Researcher: How does a small protein grip the edge of a β-strand, where backbone groups need hydrogen-bond partners and the nearby side chains mix charged with greasy? The site is on an acyl-CoA thioesterase from Croceimicrobium, and the binder is a 65-residue minibinder.

Target: MIVHEIPKIVEAKDLDDLNHVNNVVYLQWVQDVASSHWFSRAGKNTGVIWVVRKHEIEYLAPAHLGDELSLRTWVESMEGLTSLRKVEILRGTEVICCCTSQWIMLDAKSFRPRRISPELAALFIEQS

Starting binder: SSFYLIIKIRDRDGKRYTIEFRYDPETGEFEVRVNGEDVQVLERDEFTVKVEVEDQDLFFFLFLN

Co-folded model of the target and the binder:
Amino acid sequence: MIVHEIPKIVEAKDLDDLNHVNNVVYLQWVQDVASSHWFSRAGKNTGVIWVVRKHEIEYLAPAHLGDELSLRTWVESMEGLTSLRKVEILRGTEVICCCTSQWIMLDAKSFRPRRISPELAALFIEQS
Amino acid sequence: SSFYLIIKIRDRDGKRYTIEFRYDPETGEFEVRVNGEDVQVLERDEFTVKVEVEDQDLFFFLFLN
């Protein structure tokens, strides 16, 4: 399992009027760590983009101003046109949010679905 | 050829929401449903849309490169 992590410190702009992180911000963080992982492994010269088809997200505990979070992600599968990605958002050892996402790979110029090559999948999925 | 996105949310109180987005590029229209019921789109841009669910504003977007 190839795991990618980035830090996130909760800022005032992330909060609602009740000093809790807005629900939509968790989804932004899910996308941020996914993008960070993609670029760290695949780089900029890929000719593809990813669009999300499905998020299943569970909010487990609130986050507050100044919390030091870890955004952690890995890819569970890459088959055909789709990638199944997991994200966990942690405060220390506590998972405060988790998400499973299905992403579709498209050709960046035509916007048509494009099959994921074995070489690309090997960047994200451990092979024997 | 419409774009379709589904978001399944489980909040901290155990409540569940299914939010479905459909975008028709020929008309430029978004259709949004929360738990199977059509809802009003409050704001949008190219790949983001805002709807209100139980007094909370939710934004959704496609991943761009």
């Amino acid at each position: 399992m190839i795991v990618h992590e980035i830090p996130k410190i909760v800022e005032a702009k992330d909060l609602d009027d009740l000093n809790h992180v807005n629900n939509v911000v968790y989804l932004q963080w899910v996308q941020d760590v996914a993008s960070s992982h993609w670029f760290s492994r695949a780089g900029k010269n890929t000719g593809v983009i990813w669009v999300v088809r499905k998020h299943e997200i569970e909010y487990l505990a609130p986050a507050h101003l100044g919390d030091e979070l870890s955004l952690r992600t890995w890819v569970e599968s890459m088959e055909g046109l789709t990638s199944l990605r997991k994200v966990e958002i942690l405060r220390g050892t506590e998972v405060i949010c988790c998400c499973t996402s299905q992403w579709i790979m498209l050709d960046a110029k035509s916007f048509r679905p494009r099959r994921i090559s074995p070489e690309l999948a090997a960047l994200f999925i451990e092979q024997s | 050829s419409s774009f379709y996105l589904i978001i399944k949310i489980r909040d901290r109180d155990g409540k569940r929401y299914t939010i479905e987005f459909r975008y028709d590029p020929e008309t430029g229209e978004f259709e949004v449903r929360v738990n199977g019921e059509d809802v009003q789109v409050l704001e949008r841009d190219e790949f983001t849309v805002k709807v209100e669910v139980e007094d909370q504003d939710l934004f959704f977007f496609l991943f761009l490169n």

Modeller: The binder lays its first strand alongside that edge, pairing backbones with target R53, H55, I57 and Y59. Its sixth strand rests against a target helix, near V24, L27 and Q31. All structures and outcomes here are computed, with nothing measured. Each mutant carries substitutions in the binder and is compared with the parent sequence, the best design up to that point.

Researcher: What does I9L+L62I+L64M do?

Modeller: Predicted affinity falls, and the complex cannot be placed reliably. In the parent sequence, binder I9 lies against target I57 and Y59, while binder L62 and L64 only graze the target. All three substitutions stay hydrophobic, and no single culprit emerges.

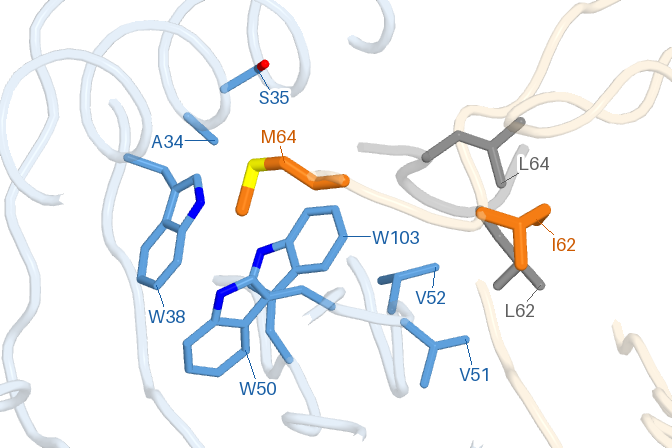
Binder L64M and L62I near target W50, V52 and W103, with old side chains gray, new ones orange and target residues blue. Dashes in these pictures mark polar contacts in a single prediction; the description keeps to bonds found in a majority of the models.

Researcher: And I7Y+K8Y+I9L+D11S?

Modeller: That is predicted to diminish binding sharply, leaving no trustworthy pose. The substitutions crowd into the pairing strand, where binder I7 meets target H55 and binder K8 meets target K54 and E56. Two bulky rings might disturb the pairing, but that is conjecture.

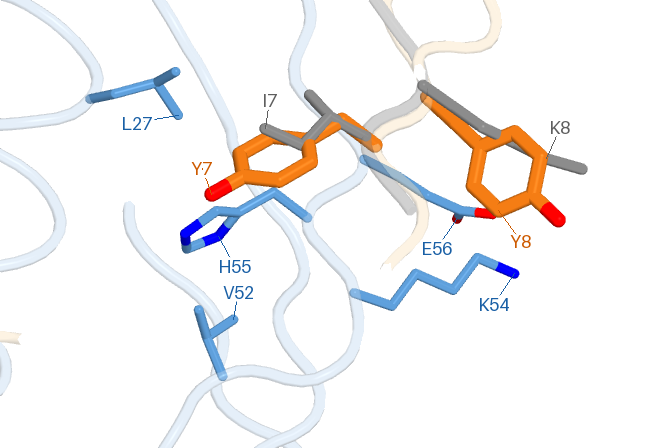
K8Y and I7Y overlaid on the parent pose, near target K54, H55 and E56.

Researcher: How about I7Q+F61E?

Modeller: Predicted affinity falls steeply, and the binding mode is uncertain. Hydrophobic side chains that cover target H55, Q28 and Q31 become polar or charged. Such groups are costly to take out of water, which may explain the loss.

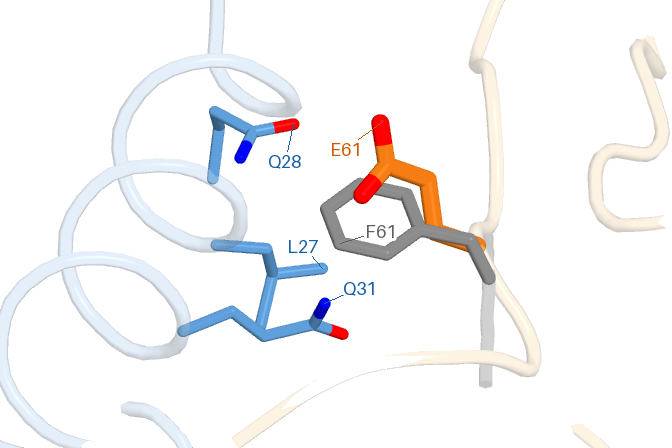
F61E overlaid on the parent pose, beside target L27, Q28 and Q31.

Researcher: What happens with R10K+R12F+F63I?

Modeller: It is predicted to boost binding and becomes the parent sequence. Binder K10 preserves arginine's backbone bonds and salt bridge to target E58. Binder F12 gives up a backbone bond to target Y59 but adds target Y26 to its contacts with Y59 through P62, a largely nonpolar patch that plausibly suits a ring. Binder I63 loosens the contact with target W50. The credit cannot be divided among them.

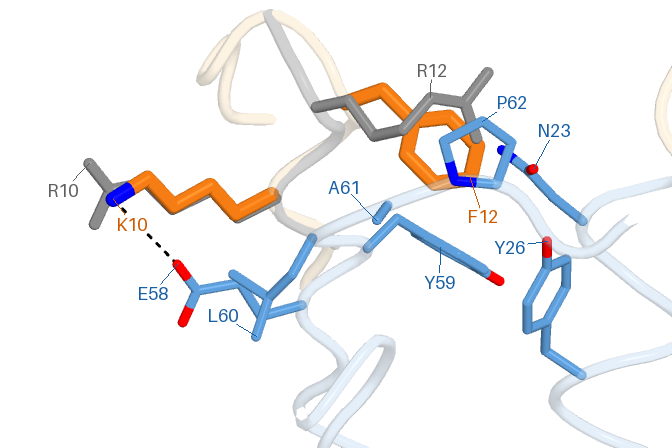
R12F and R10K with target Y26, E58, Y59 and P62.

Researcher: What about I9L+L58Y+F61M?

Modeller: Predicted affinity is essentially unchanged, so the parent sequence stays. Binder Y58 reaches target N23, where leucine has no steady contact. However, binder L9 loses target I57, and binder M61 trades target V24 and Q28 for a faint touch on Q31. Gains and losses may cancel.

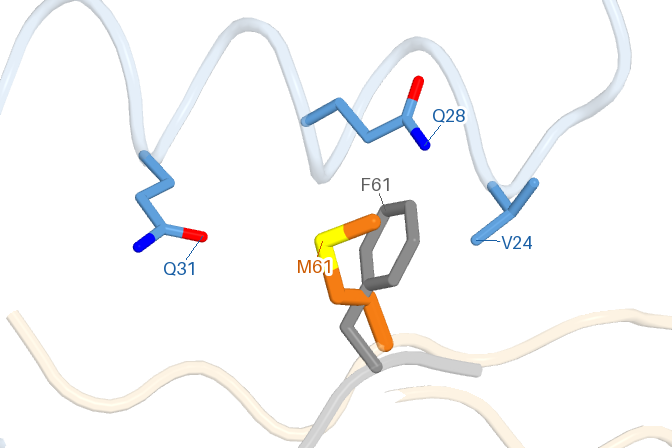
F61M near target V24, Q28 and Q31.

Researcher: And I6E+I7T+F61L?

Modeller: This mutant is expected to reduce affinity greatly. The binder shifts, and its L5 and K8 lose contact with target K54. Binder E6 still pairs with target R53 and H55, binder T7 still meets H55, and binder L61 exchanges its packing for a backbone bond to target Q31. Losing both isoleucines may make the strand sit less well.

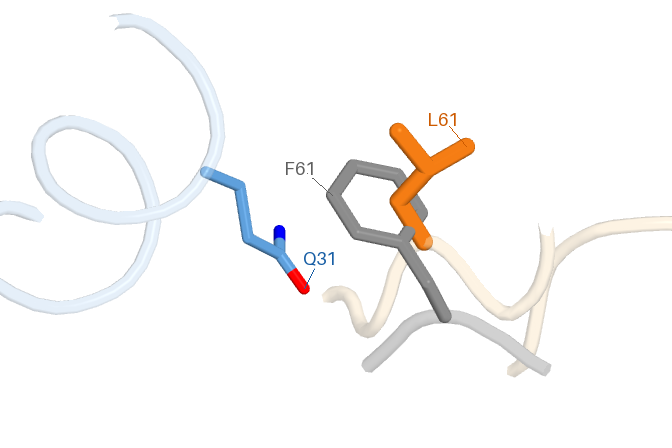
F61L beside target Q31, with the old binder overlaid on the new pose.

Researcher: Where does K8I+K10H+F12Y+N65Q land?

Modeller: Predicted affinity decreases heavily, with no dependable model of the complex. The mutant removes the binder lysines facing target E56 and E58 and adds a hydroxyl to the ring beside target Y26. Lost charge complementarity is one possible cause.

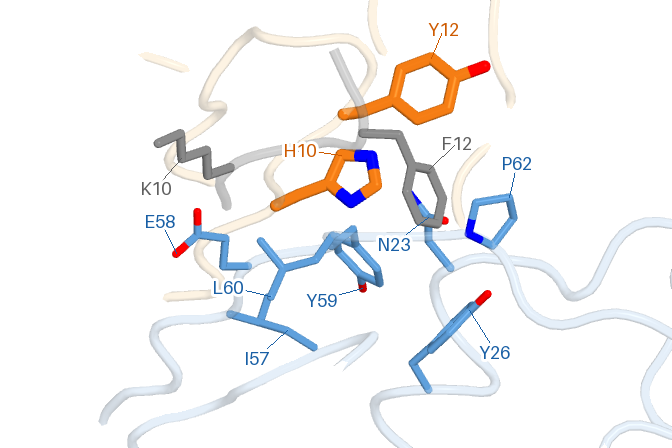
F12Y and K10H overlaid on the parent pose, near target Y26, E58 and Y59.

Researcher: What does K8Y+D57E give?

Modeller: A large fall in predicted affinity. Binder Y8 keeps the backbone bonds and the contacts with target K54 and E56, and it even removes a like-charge pairing with K54. Binder E57 loses only aspartate's faint contact with target N22. These contacts do not account for such a drop.

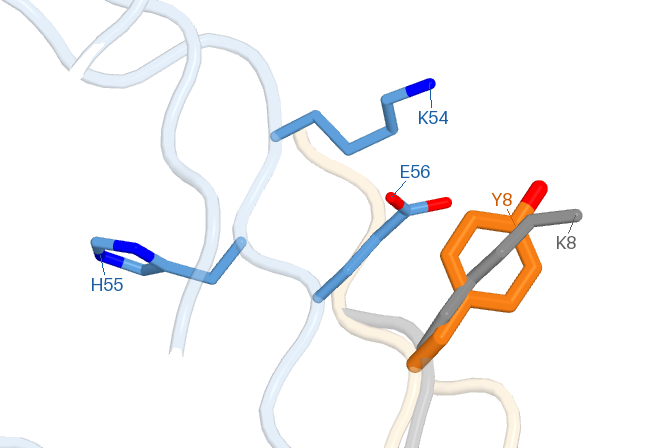
K8Y against target K54, H55 and E56.

Researcher: How does Y4V+F12D+F59Y fare?

Modeller: It is predicted to diminish binding severely, and its placement is unreliable. F12D offers a small carboxylate to the patch around target Y26 and P62, probably a poor match. Still, Y4V near target R53 and F59Y at target V24 could contribute.

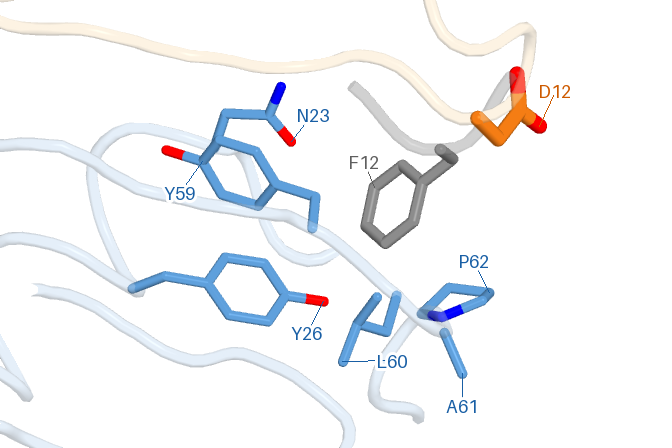
F12D overlaid on the parent pose, near target Y26, Y59 and P62.

Researcher: And I9L+D57E+L58Y+F59L?

Modeller: Predicted affinity rises, and all four are carried forward. Binder Y58 hydrogen-bonds to target N23 and lies against target L27 and Y59, as suits a ring with a polar tip. Binder E57 gains a backbone bond to target V24, binder L59 keeps the V24 contact, and binder L64 reaches target W38. Binder L9 loses target I57, and the salt bridge to target E58 disappears. Since I9L and L58Y also occur in the neutral mutant, the combination seems to matter.

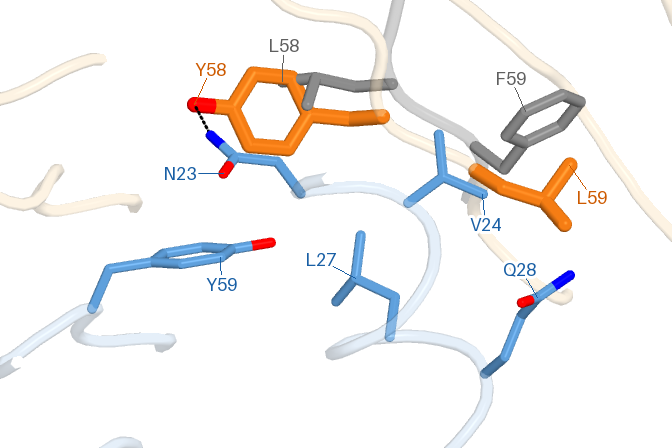
L58Y and F59L near target N23, V24 and L27, with the old binder overlaid on the new pose.

Researcher: What about L9A+K10E+Q56I+L64M?

Modeller: Predicted affinity falls a long way, and no convincing pose emerges. Alanine offers target Y59 less surface, and glutamate would face the like charge of target E58. L64M also replaces a leucine nestled among target A34, S35, W38, W50 and W103. Any of these could hurt.

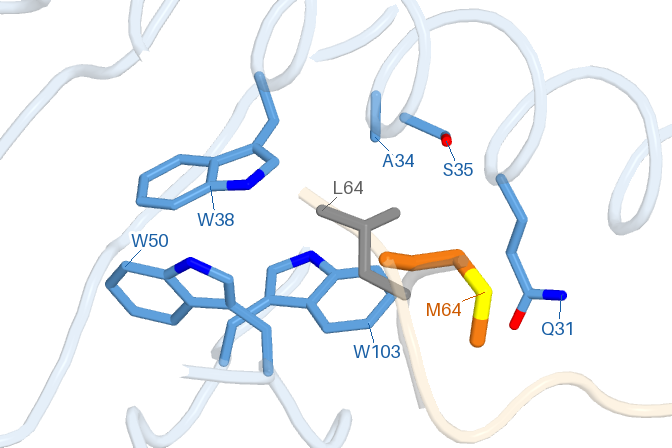
L64M near target S35, W38, W50 and W103.

Researcher: And K10L+L59V+I63H?

Modeller: That is expected to reduce affinity markedly, again without a settled pose. It removes the positive charge beside target E58, shortens the side chain on target V24, and changes a residue whose backbone bonds to target Q31. Their separate effects are unknown.

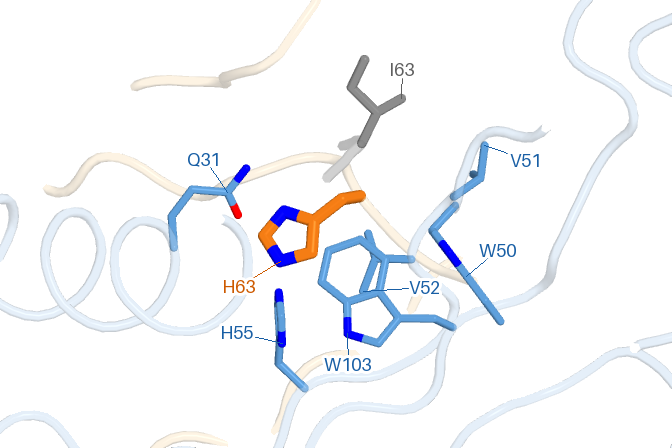
I63H overlaid on the parent pose, near target Q31, W50 and V52.

Researcher: What comes of I6L+F12Y?

Modeller: Predicted affinity decreases. Binder L6 reproduces isoleucine's contacts. Binder Y12 gains a backbone bond to target Y59 but loses target Y26, and binder L64 loses target W38. The salt bridge to target E58 returns, so added polar contacts apparently fail to offset the lost aromatic packing.

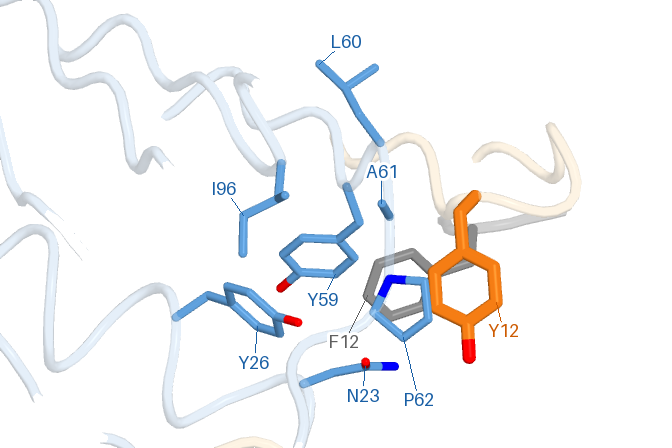
F12Y with target Y26, Y59, L60 and P62.

Researcher: How about L5M+F61M?

Modeller: The pair is expected to enhance affinity and joins the parent sequence. Binder M5 moves from target R53 and K54 toward V51 while keeping V52, a fitting nonpolar surface for methionine. Binder M61 drops target Q28 but keeps Q31 and adds a backbone bond to it. Binder Y58 trades its bond to target N23 and contact with Y59 for target V24. Binder F3 and P25 now reach target L106 and F111, and that broader hydrophobic footprint may explain the gain.

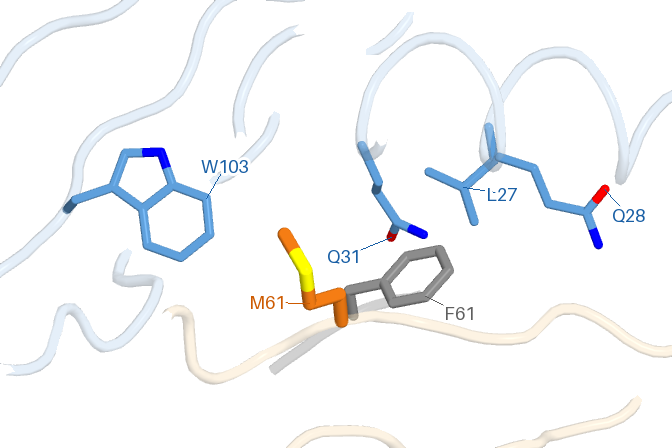
F61M beside target L27, Q28 and Q31.

Researcher: What does K8Y+L62F do?

Modeller: It is predicted to diminish binding. Binder Y8 adds contact with target K54, but binder F62 keeps only the backbone bonds to target V52, losing leucine's snug fit there. The contacts of binder F3 and P25 with target L106 and F111 also vanish.

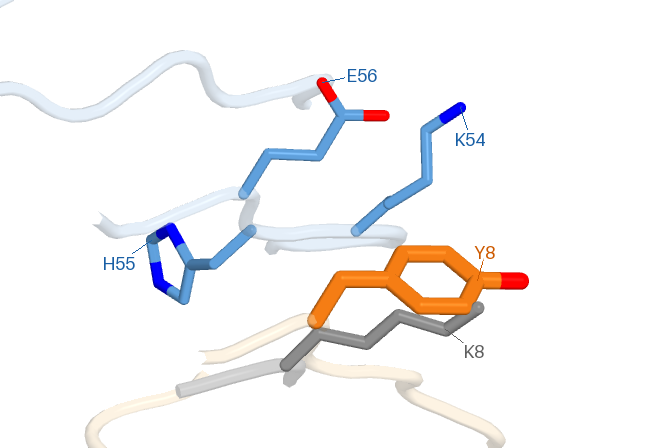
K8Y beside target K54, H55 and E56.

Researcher: And I6M+L59Q+L62H+L64M?

Modeller: Predicted affinity falls sharply. Binder M6 preserves its contacts, but binder Q59 swaps a backbone bond to target Q31 for contact with V24, and binder H62 lets go of target V52. Binder M64 retains only target W103, losing S35, W38, F39 and W50. The binder's tail largely detaches, a likely source of the damage.

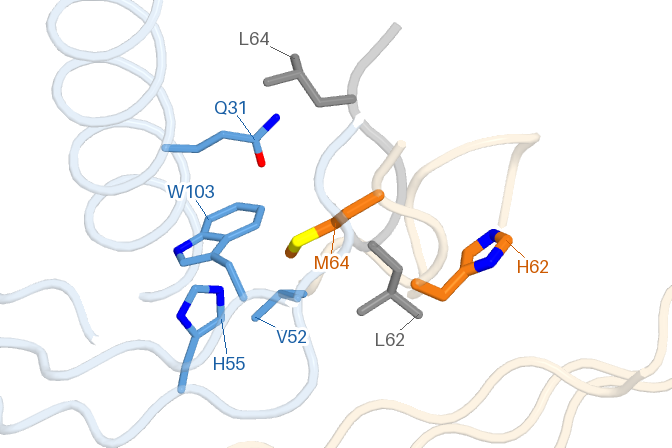
L64M and L62H near target V52 and W103, with the old binder overlaid on the new pose.

Researcher: What about I7V+L62F?

Modeller: Predicted affinity decreases. Binder V7 still meets target H55, while binder F62 again loses the packing against target V52, and the L106 and F111 contacts go too. This recurrence suggests that phenylalanine fits poorly here, although it never appears alone.

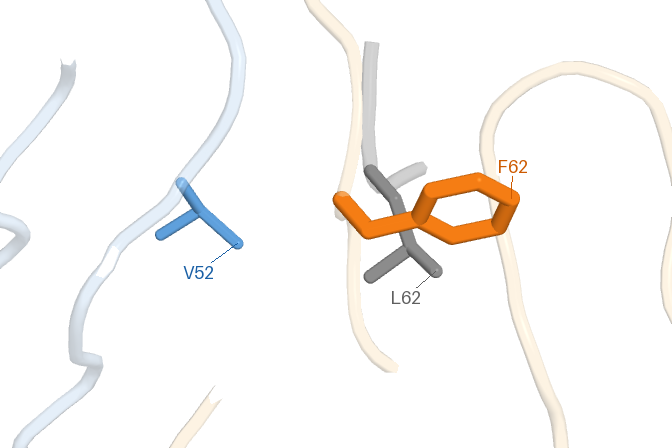
L62F beside target V52.

Researcher: How does I7Y+F60T+L64N+N65V turn out?

Modeller: It is expected to reduce affinity substantially. The pose shifts, with binder Y7 reaching target L27 as binder T60 leaves it for V24. Binder N64 abandons the aromatic pocket, and binder V65 picks up only its W50 and W103. A polar amide seems a poor replacement for leucine among those rings.

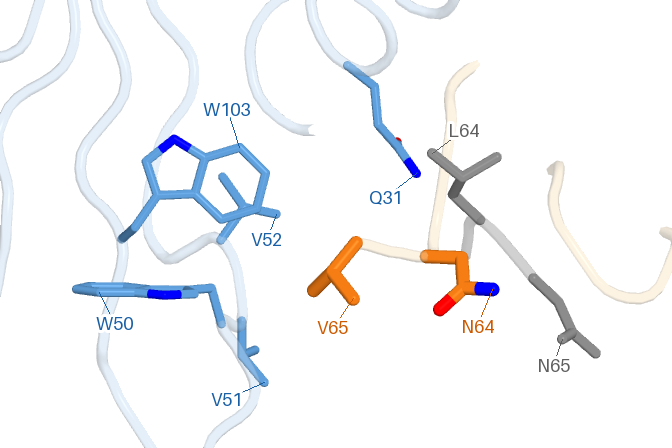
L64N and N65V near target W50 and W103, with the old binder overlaid on the new pose.

Researcher: And K8Y+Q56K+L62F?

Modeller: Predicted affinity falls steeply. Binder Y8 and F62 behave as they do in K8Y+L62F, so the deeper loss points to Q56K. Binder K56 only brushes target N23, much as glutamine brushes N22 and V24, so the contacts leave this unexplained.

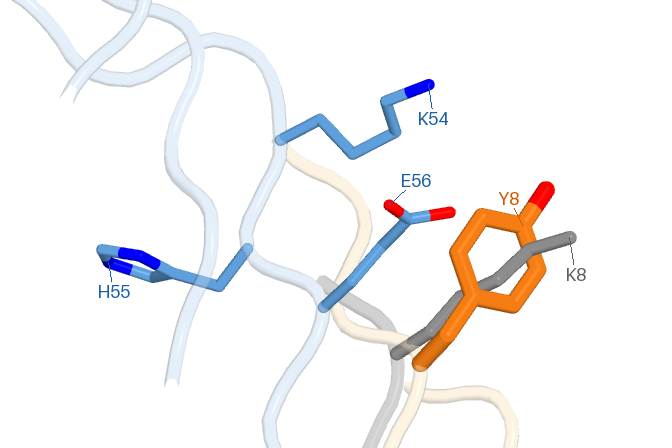
K8Y next to target K54, H55 and E56.

Researcher: Which design comes out best overall?

Modeller: The one carrying L5M+I9L+R10K+R12F+D57E+L58Y+F59L+F61M+F63I. Its predicted affinity is far above that of the starting binder, and its interface is modelled with confidence.

Final binder: SSFYMIIKLKDFDGKRYTIEFRYDPETGEFEVRVNGEDVQVLERDEFTVKVEVEDQEYLFMLILN

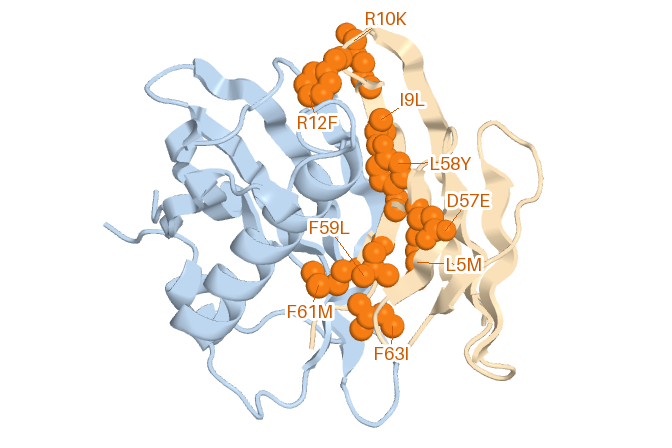
The whole final complex, with the target pale blue, the binder pale orange and side chains that differ from the start as orange spheres.

Researcher: So what does this target want from a binder?

Modeller: The predictions favor backbone pairing along its exposed strand, with binder positions 6, 8 and 10 bonding to target R53, H55, I57 and Y59, and binder 62 and 64 to target V52 and W50. They favor aliphatic side chains at binder 6, 7 and 9, and lysines at 8 and 10 beside target E56 and E58, though the E58 salt bridge appears dispensable.

Around that pairing, they favor hydrophobic cover: binder F12 on the target's Y26 and P62 patch, binder Y58 and F60 on target L27, binder M5 and L62 on target V52, and binder M61 at target Q31. Binder L64 fills the pocket of target W38, F39, W50 and W103, while binder F3 and P25 extend the interface to target L106 and F111.

They disfavor tyrosine at binder 8, phenylalanine at 62, lysine at 56, replacing L64, and polar substitutes at the hydrophobic contacts. Because the substitutions come in groups, these preferences are inferences from combinations.